Side-chain swaps in a minibinder against a DUF3846 domain-containing protein

The site on this DUF3846 domain-containing protein mixes acidic side chains, exposed strand backbone and hydrophobic patches, so a binder must cover nonpolar surface without leaving buried polar groups unpaired. All structures and binding outcomes described here were computed rather than measured.

Target sequence: MAEIIKTNGTRQSVQPANGTDFTLKEMQAIVGGDIELVFLNETEIMVVNEEGKINDLAYNSAATRIFKENHPSVSDYIVGDVLVCDNKQIK

Starting 86-residue minibinder: SRERRQQLYVELQKALGWFRQAEDDPEAAVAAVPGLTPAEAELFRRALEAKVEEIRAAGRPLSPDELYLFRRAVGRRFREELRRLQ

Co-folded model of the target and the binder:
Amino acid sequence: MAEIIKTNGTRQSVQPANGTDFTLKEMQAIVGGDIELVFLNETEIMVVNEEGKINDLAYNSAATRIFKENHPSVSDYIVGDVLVCDNKQIK
Amino acid sequence: SRERRQQLYVELQKALGWFRQAEDDPEAAVAAVPGLTPAEAELFRRALEAKVEEIRAAGRPLSPDELYLFRRAVGRRFREELRRLQ
Repeated sequence: MAEIIKTNGTRQSVQPANGTDFTLKEMQAIVGGDIELVFLNETEIMVVNEEGKINDLAYNSAATRIFKENHPSVSDYIVGDVLVCDNKQIK
Repeated sequence: SRERRQQLYVELQKALGWFRQAEDDPEAAVAAVPGLTPAEAELFRRALEAKVEEIRAAGRPLSPDELYLFRRAVGRRFREELRRLQ
């Protein structure tokens, strides 16, 4: 199951257009720019905007909570709209 | 091109997701990224080996959070070096 998590807290179920995996362009469209992969755990990836902090994208509290639940000792935070999906949905 | 760099960065991050500990084979991680030129493969290998040496100096297995930071550092270093090549 894949979700877009927006900075306003809205979580929206999403499917890759081809039914199996998100393309680079789909991921770029979701985050609004070039992407970086954030491995959450063995099965889940969070796709974030590579330059979100440089471009002053808004803090994403829901995405940051998910990140910190998976990486509690890492002092970092998430900005911008993100995609959370299974690692198999990114080729 | 910029599109090619993004695709390579995504594929490299995927390959790094399988690299779990200092004793994993760096050459296998490099081989998992298709389409690297020899120069690009060398940059990835060097970034990965430099980080492996830091882990070995620590003398213990990485925690999950340390492994996350390791992967992030290698990936971001490669991205920076790749931009200089192109």

The binder's helix 1 lay along target Ile35 to Leu37. Its helix 4 met the target loop from His71 to Val74 and presented arginines to target Glu36, Glu50 and Asp76. Each mutant was made from the incumbent, the best binder up to that point.

Gln6Gly + Lys14Arg + Arg79Tyr came out behind the starting design in the prediction. Glycine gave up hydrogen bonds to target Glu50 and the Ile35 backbone, while tyrosine traded a salt bridge with target Glu50 for a hydrogen bond to Asp34. These losses may have outweighed the new arginine's hydrogen bond to the target Asn87 backbone.

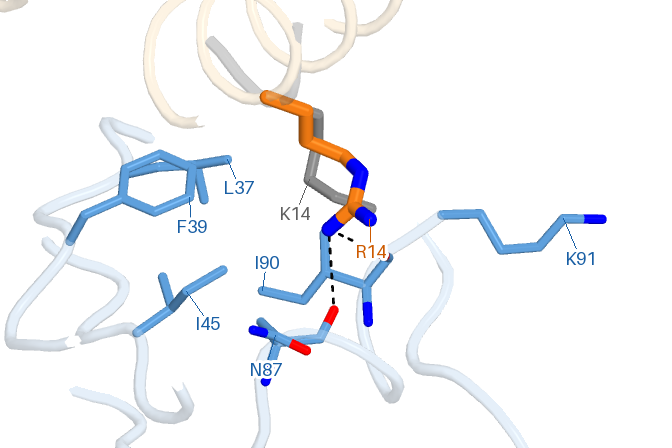
Lys14Arg, with the old side chain gray, the new one orange, and target residues, including Asn87, Ile90 and Lys91, blue. These views use one predicted model apiece and draw its polar contacts as dashes; the text follows the consensus of the predictions, so the two can differ.

Ala22Pro was computed to be favorable and became the incumbent. Neither residue made steady contact with the target, although binder Lys14 shifted from target Leu37 and Ile90 to Lys91. Proline may have stiffened its loop, but the contacts did not explain the gain.

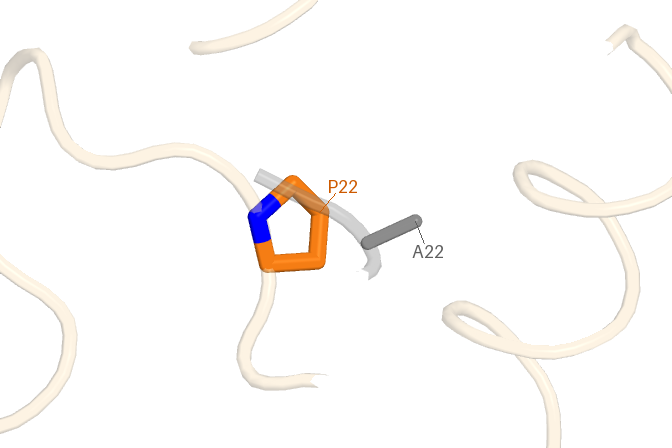
Ala22Pro, with the old binder laid onto the new pose and no target residue nearby.

Asp65Ala + Tyr68Phe reduced predicted binding. On helix 4, phenylalanine kept tyrosine's packing against target Val38, Phe67, His71 and Val74, whereas alanine lost aspartate's hydrogen bonds to target His71 and Ser73. That loss was the likelier cause, though the swaps were not separated.

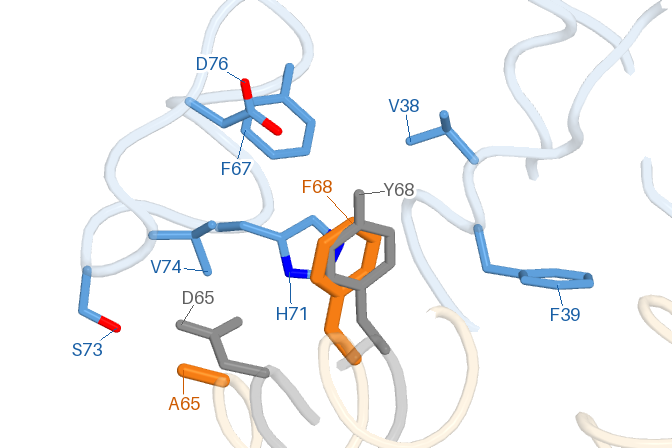
Asp65Ala + Tyr68Phe near target Val38, Phe67, His71, Ser73 and Val74.

Arg76Met was predicted to be very harmful. The helix 4 arginine had formed a salt bridge with target Glu36, and methionine, long but uncharged, found no steady partner. This single swap suggested that the charge pair mattered greatly.

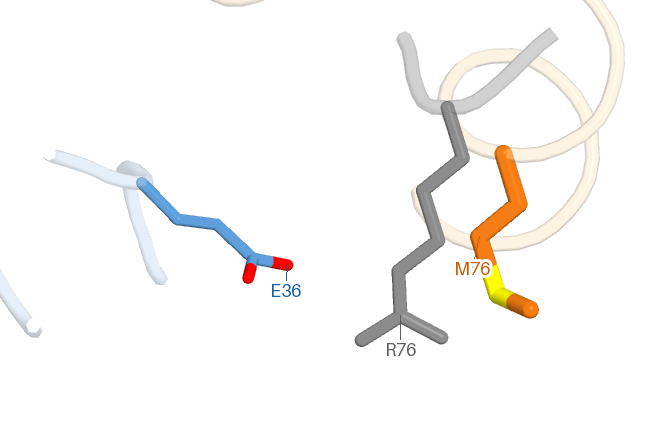
Arg76Met beside target Glu36.

Arg2Tyr + Gln13Trp + Arg71Lys came out far behind in the prediction. Tyrosine replaced a salt bridge to target Asp34 with a hydrogen bond and packing. Tryptophan reached beyond target Leu37 to Phe39, which lysine touched as arginine had. Lost charge or added bulk could have been responsible.

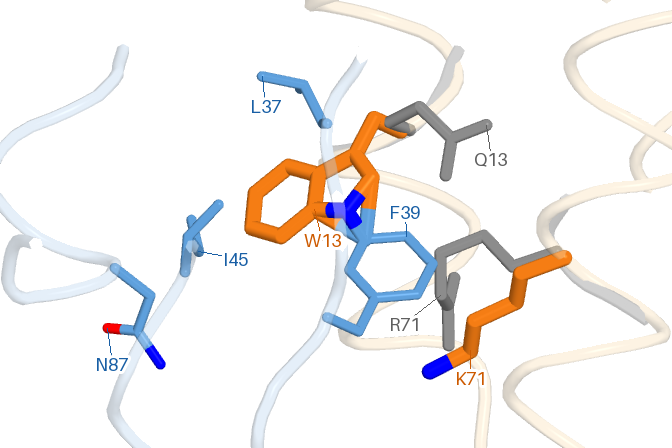
Gln13Trp + Arg71Lys near target Leu37 and Phe39.

Lys14Arg alone left predicted binding essentially unchanged and was not kept. Arginine on helix 1 still rested against target Lys91, but lacked lysine's hydrogen bond to that residue's backbone, which was apparently dispensable.

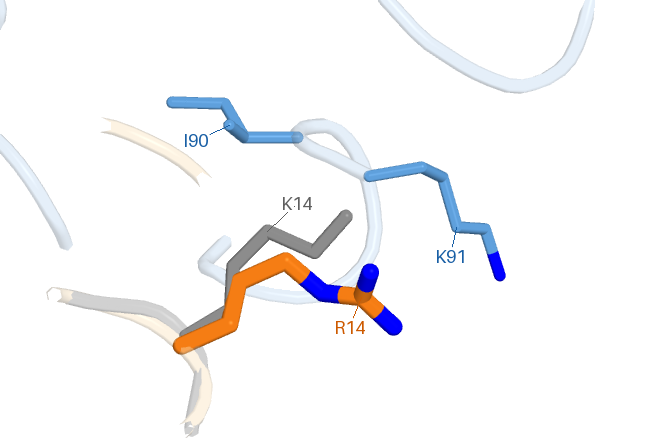
Lys14Arg beside target Ile90 and Lys91.

Lys14Arg + Trp18Asp + Leu69Glu was computed to be unfavorable. The loop tryptophan had covered target Phe39, Asn41, Glu42 and His71, and aspartate held none of them. Glutamate only grazed target Val74, where leucine had packed. Arginine's hydrogen bonds to the target backbone at Asn87 and Ile90 seemingly could not offset the lost packing.

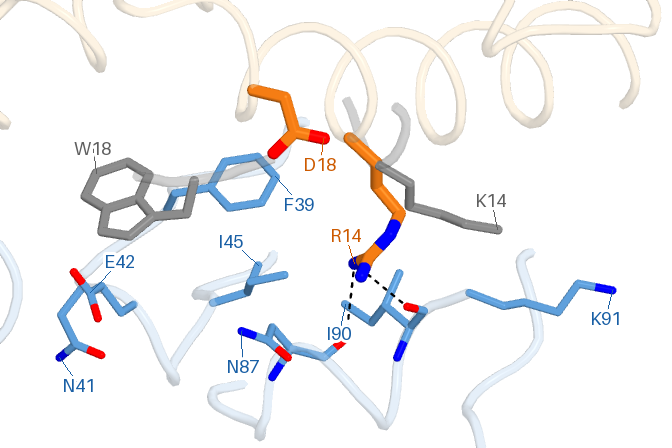
Lys14Arg + Trp18Asp near target Phe39, Glu42, Asn87 and Ile90.

With Lys14Arg + Phe70Leu, predicted binding improved, and both swaps were carried forward. The hydrogen bond from position 14 moved from the backbone of target Lys91 to that of Ile90, and binder Tyr9 regained a hydrogen bond to target Glu36. Position 70 had no steady target contact before or after. Since arginine alone had been neutral, leucine may have helped indirectly, perhaps by adjusting how helix 4 sat.

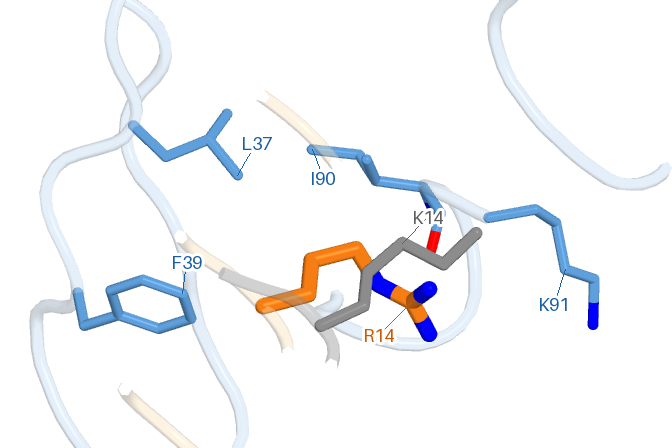
Lys14Arg near target Leu37, Phe39, Ile90 and Lys91.

Gly17Asn was predicted to be harmless but did not displace the incumbent. Asparagine gave helix 1 a new contact with target Phe39, and binder Gln13 shifted its packing from target Glu36 to that ring, without evident benefit.

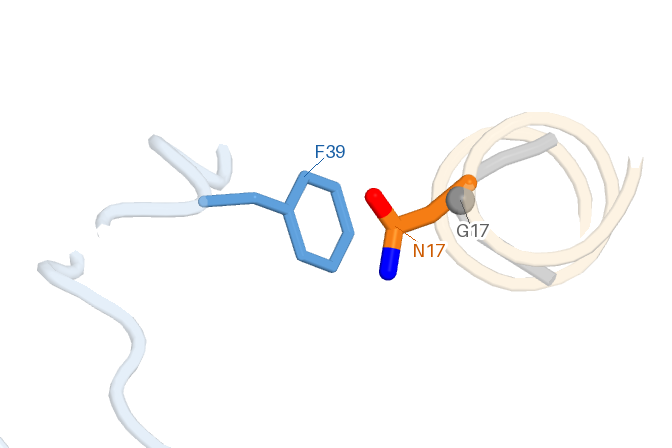
Gly17Asn beside target Phe39.

Gln13Phe + Asp65His came out behind in the prediction. Phenylalanine spread across target Leu37, Val38, Phe39, Ile45 and Ile90 but could not reproduce glutamine's hydrogen bond to the Leu37 backbone. Histidine kept a hydrogen bond to target His71 and lost those to Ser73. Wider hydrophobic coverage seemed a poor exchange for these polar contacts.

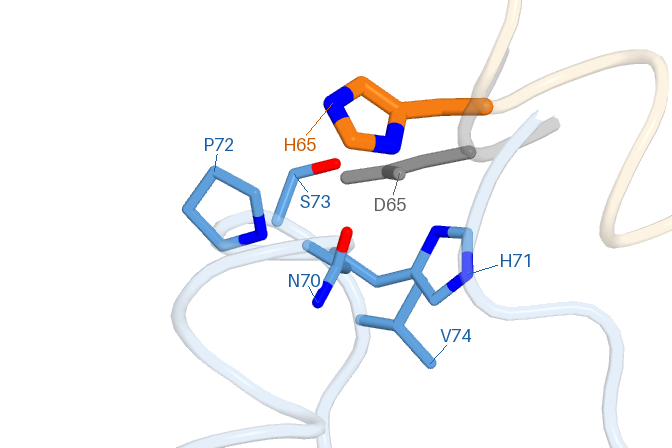
Asp65His against target Asn70 to Val74.

Tyr68Asn + Leu69Glu sharply reduced predicted binding. Asparagine hydrogen-bonded to target His71 but left Val38, Phe67 and Val74 without the aromatic ring. Glutamate still touched target Val74, placing a carboxylate beside nonpolar surface. Both changes plausibly suited this hydrophobic patch poorly.

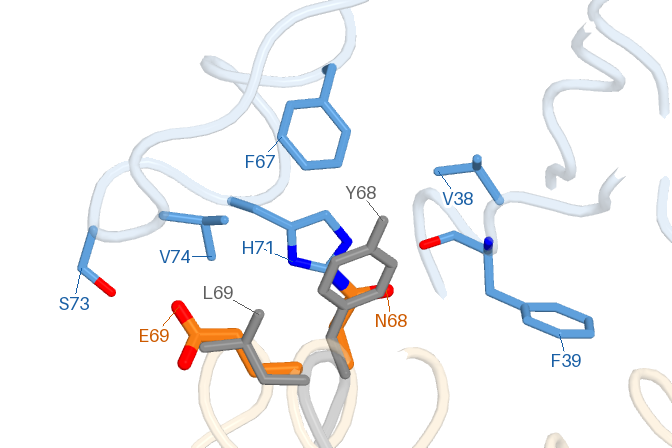
Tyr68Asn + Leu69Glu near target Val38, Phe67, His71 and Val74.

Glu3Thr + Arg5Phe + Arg14Lys came out about level in the prediction, and the incumbent stayed. Threonine and phenylalanine, early in helix 1, merely brushed target Leu24 and Glu50, respectively. Lysine returned the backbone hydrogen bond from target Ile90 to Lys91, again suggesting that either basic residue served at position 14.

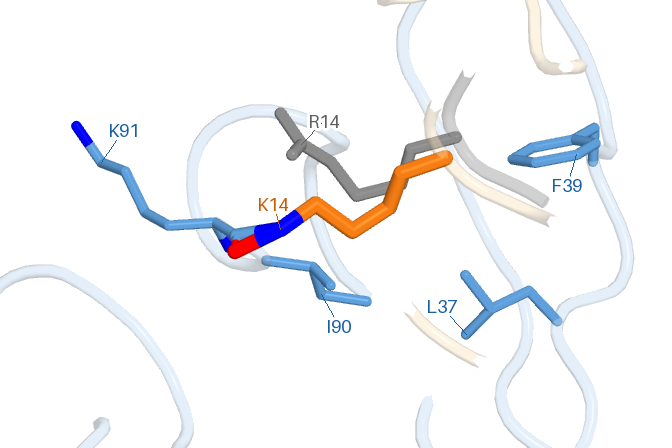
Arg14Lys near target Leu37, Phe39, Ile90 and Lys91.

Gln13Asn + Arg76Glu was predicted to be harmful. The shorter amide touched target Leu37 and Phe39 but lost the hydrogen bond to the Leu37 backbone. Glutamate put a negative charge beside target Glu36, probably turning an attraction into a repulsion.

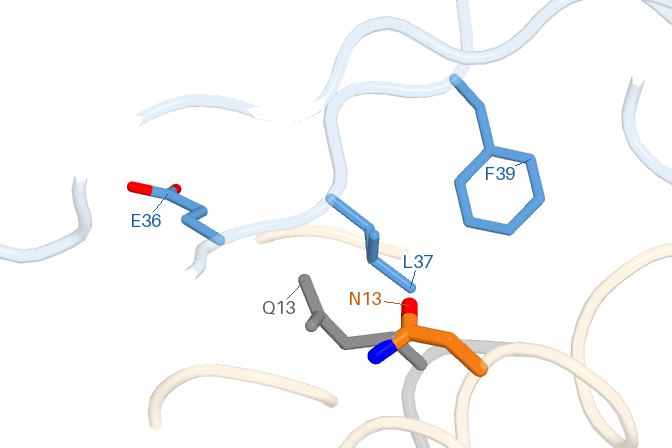
Gln13Asn beside target Glu36, Leu37 and Phe39.

Arg14Leu + Tyr68Asn was computed to be unfavorable. Leucine lay against target Leu37, Ile90 and Lys91 but could not hydrogen-bond to the Ile90 backbone. Of tyrosine's partners, asparagine retained only target His71. Either loss could have contributed.

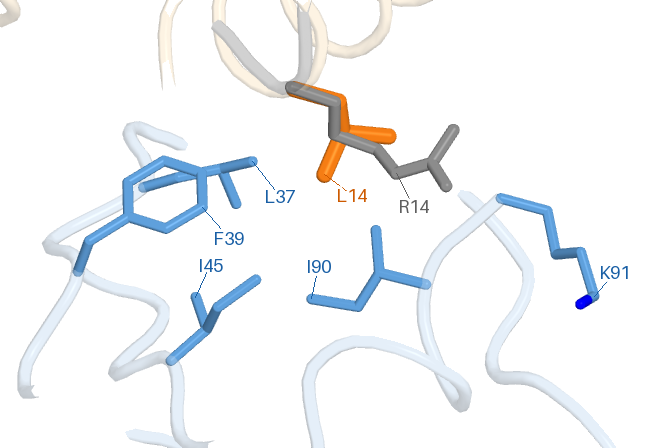
Arg14Leu near target Leu37, Ile90 and Lys91.

For Gln6Tyr + Leu69Ile, predicted binding was greatly reduced. Tyrosine settled against target Leu24, Met27 and Ile35, forfeiting glutamine's hydrogen bonds to target Glu50 and the Ile35 backbone. Isoleucine preserved the contact with target Val74, making position 6 the more probable source of the drop.

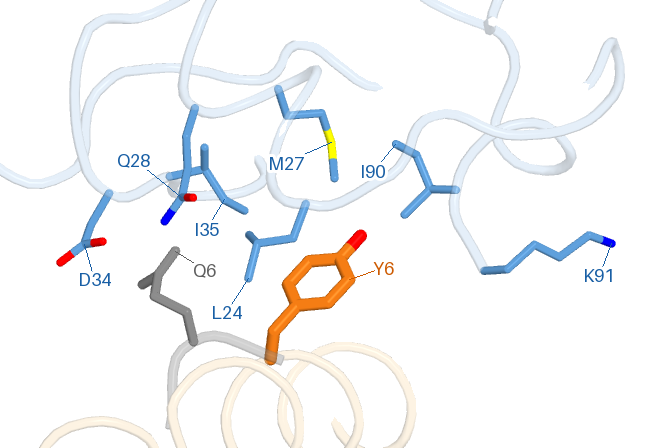
Gln6Tyr near target Leu24, Met27, Asp34 and Ile35.

Arg20Lys + Asp65Phe + Arg83Val was computed to be strongly unfavorable. Phenylalanine touched target Ser73 and Val74 without aspartate's hydrogen bonds, and binder Tyr68 and Leu69 lost packing nearby. Valine removed a helix 4 salt bridge to target Glu50. Loop position 20 had no steady partner either way, so the helix 4 swaps probably dominated.

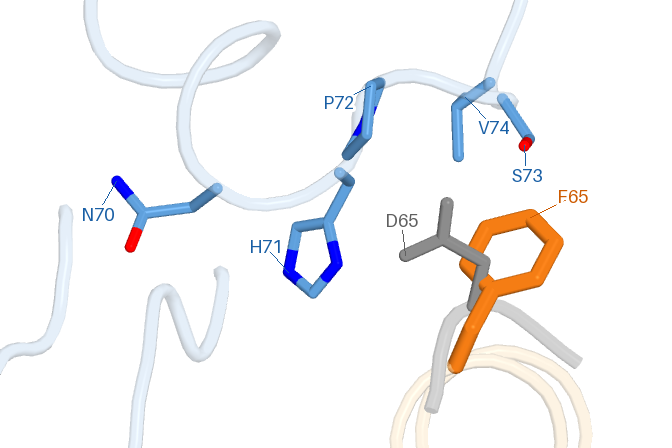
Asp65Phe against target Asn70 to Val74.

Arg5Gln + Tyr9Lys came out behind in the prediction. Neither residue at position 5 engaged the target steadily. Lysine exchanged tyrosine's hydrogen bond to target Glu36 for a salt bridge with Glu50, which may have added little because binder arginines already served that carboxylate.

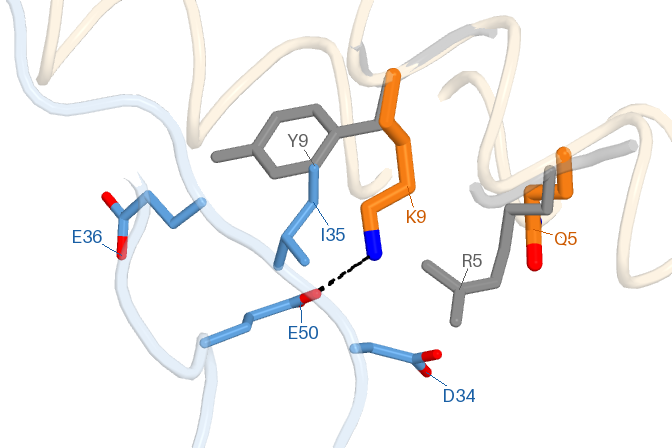
Arg5Gln + Tyr9Lys near target Asp34, Glu36 and Glu50.

Gly17Asn + Leu43Val + Leu48Tyr was predicted to be helpful and became the incumbent. Asparagine and binder Gln13 again met target Phe39, while positions 43 and 48 in helix 3 made no steady target contact. Because Gly17Asn alone had been neutral, the helix 3 swaps presumably contributed, though the contacts did not show how.

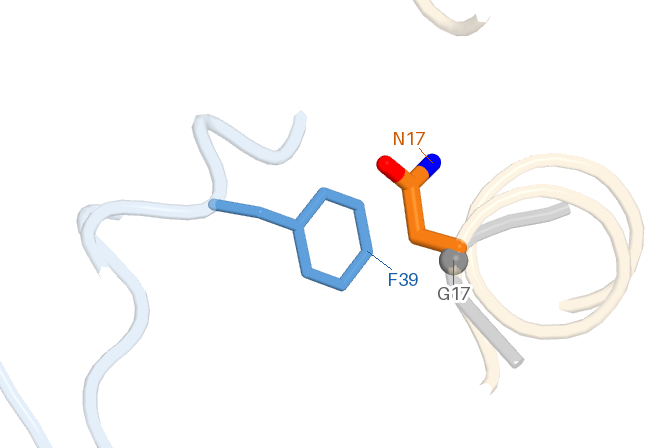
Gly17Asn beside target Phe39.

The best design overall carried Lys14Arg + Gly17Asn + Ala22Pro + Leu43Val + Leu48Tyr + Phe70Leu. It came out far ahead of the start in the prediction, with a confidently modelled interface.

Final sequence: SRERRQQLYVELQRALNWFRQPEDDPEAAVAAVPGLTPAEAEVFRRAYEAKVEEIRAAGRPLSPDELYLLRRAVGRRFREELRRLQ

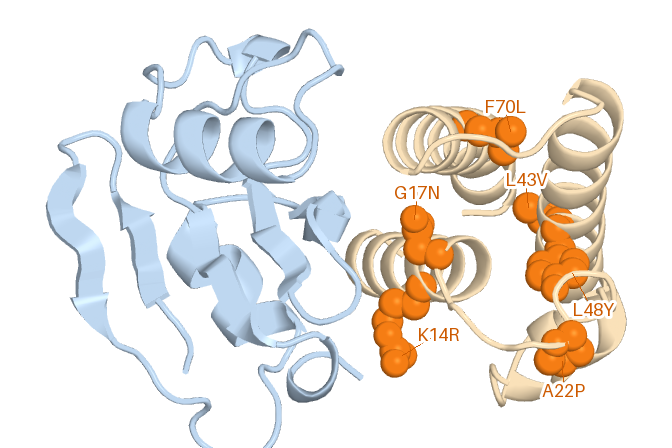
The final complex, with the target pale blue, the binder pale orange, and side chains that differ from the start as orange spheres.

Against this target, the predictions favored positive charge facing the acidic residues. The clearest case was binder Arg76 with target Glu36. In the final model, binder Arg2 and Arg5 also paired with target Asp34, binder Arg72 with target Asp76, and binder Arg79 and Arg83 with target Glu50.

Evidence elsewhere came mostly from combined swaps. On helix 1, the predictions favored glutamines at 6 and 13 to hydrogen-bond with the target backbone at Ile35 and Leu37, tyrosine at 9 for target Glu36, and arginine or lysine at 14. On helix 4, they favored aspartate at 65 for target His71 and Ser73, with an aromatic ring at 68 and leucine at 69 over the patch around target Val74.

The changes to avoid were neutralizing or reversing the charge at 76, trading hydrogen bonds for bulky rings at 6, 13 or 65, and placing small polar or acidic residues at 18, 68 or 69. Every predicted gain preserved the central contacts and included a swap without steady target contact, suggesting that the binder's supporting structure also mattered.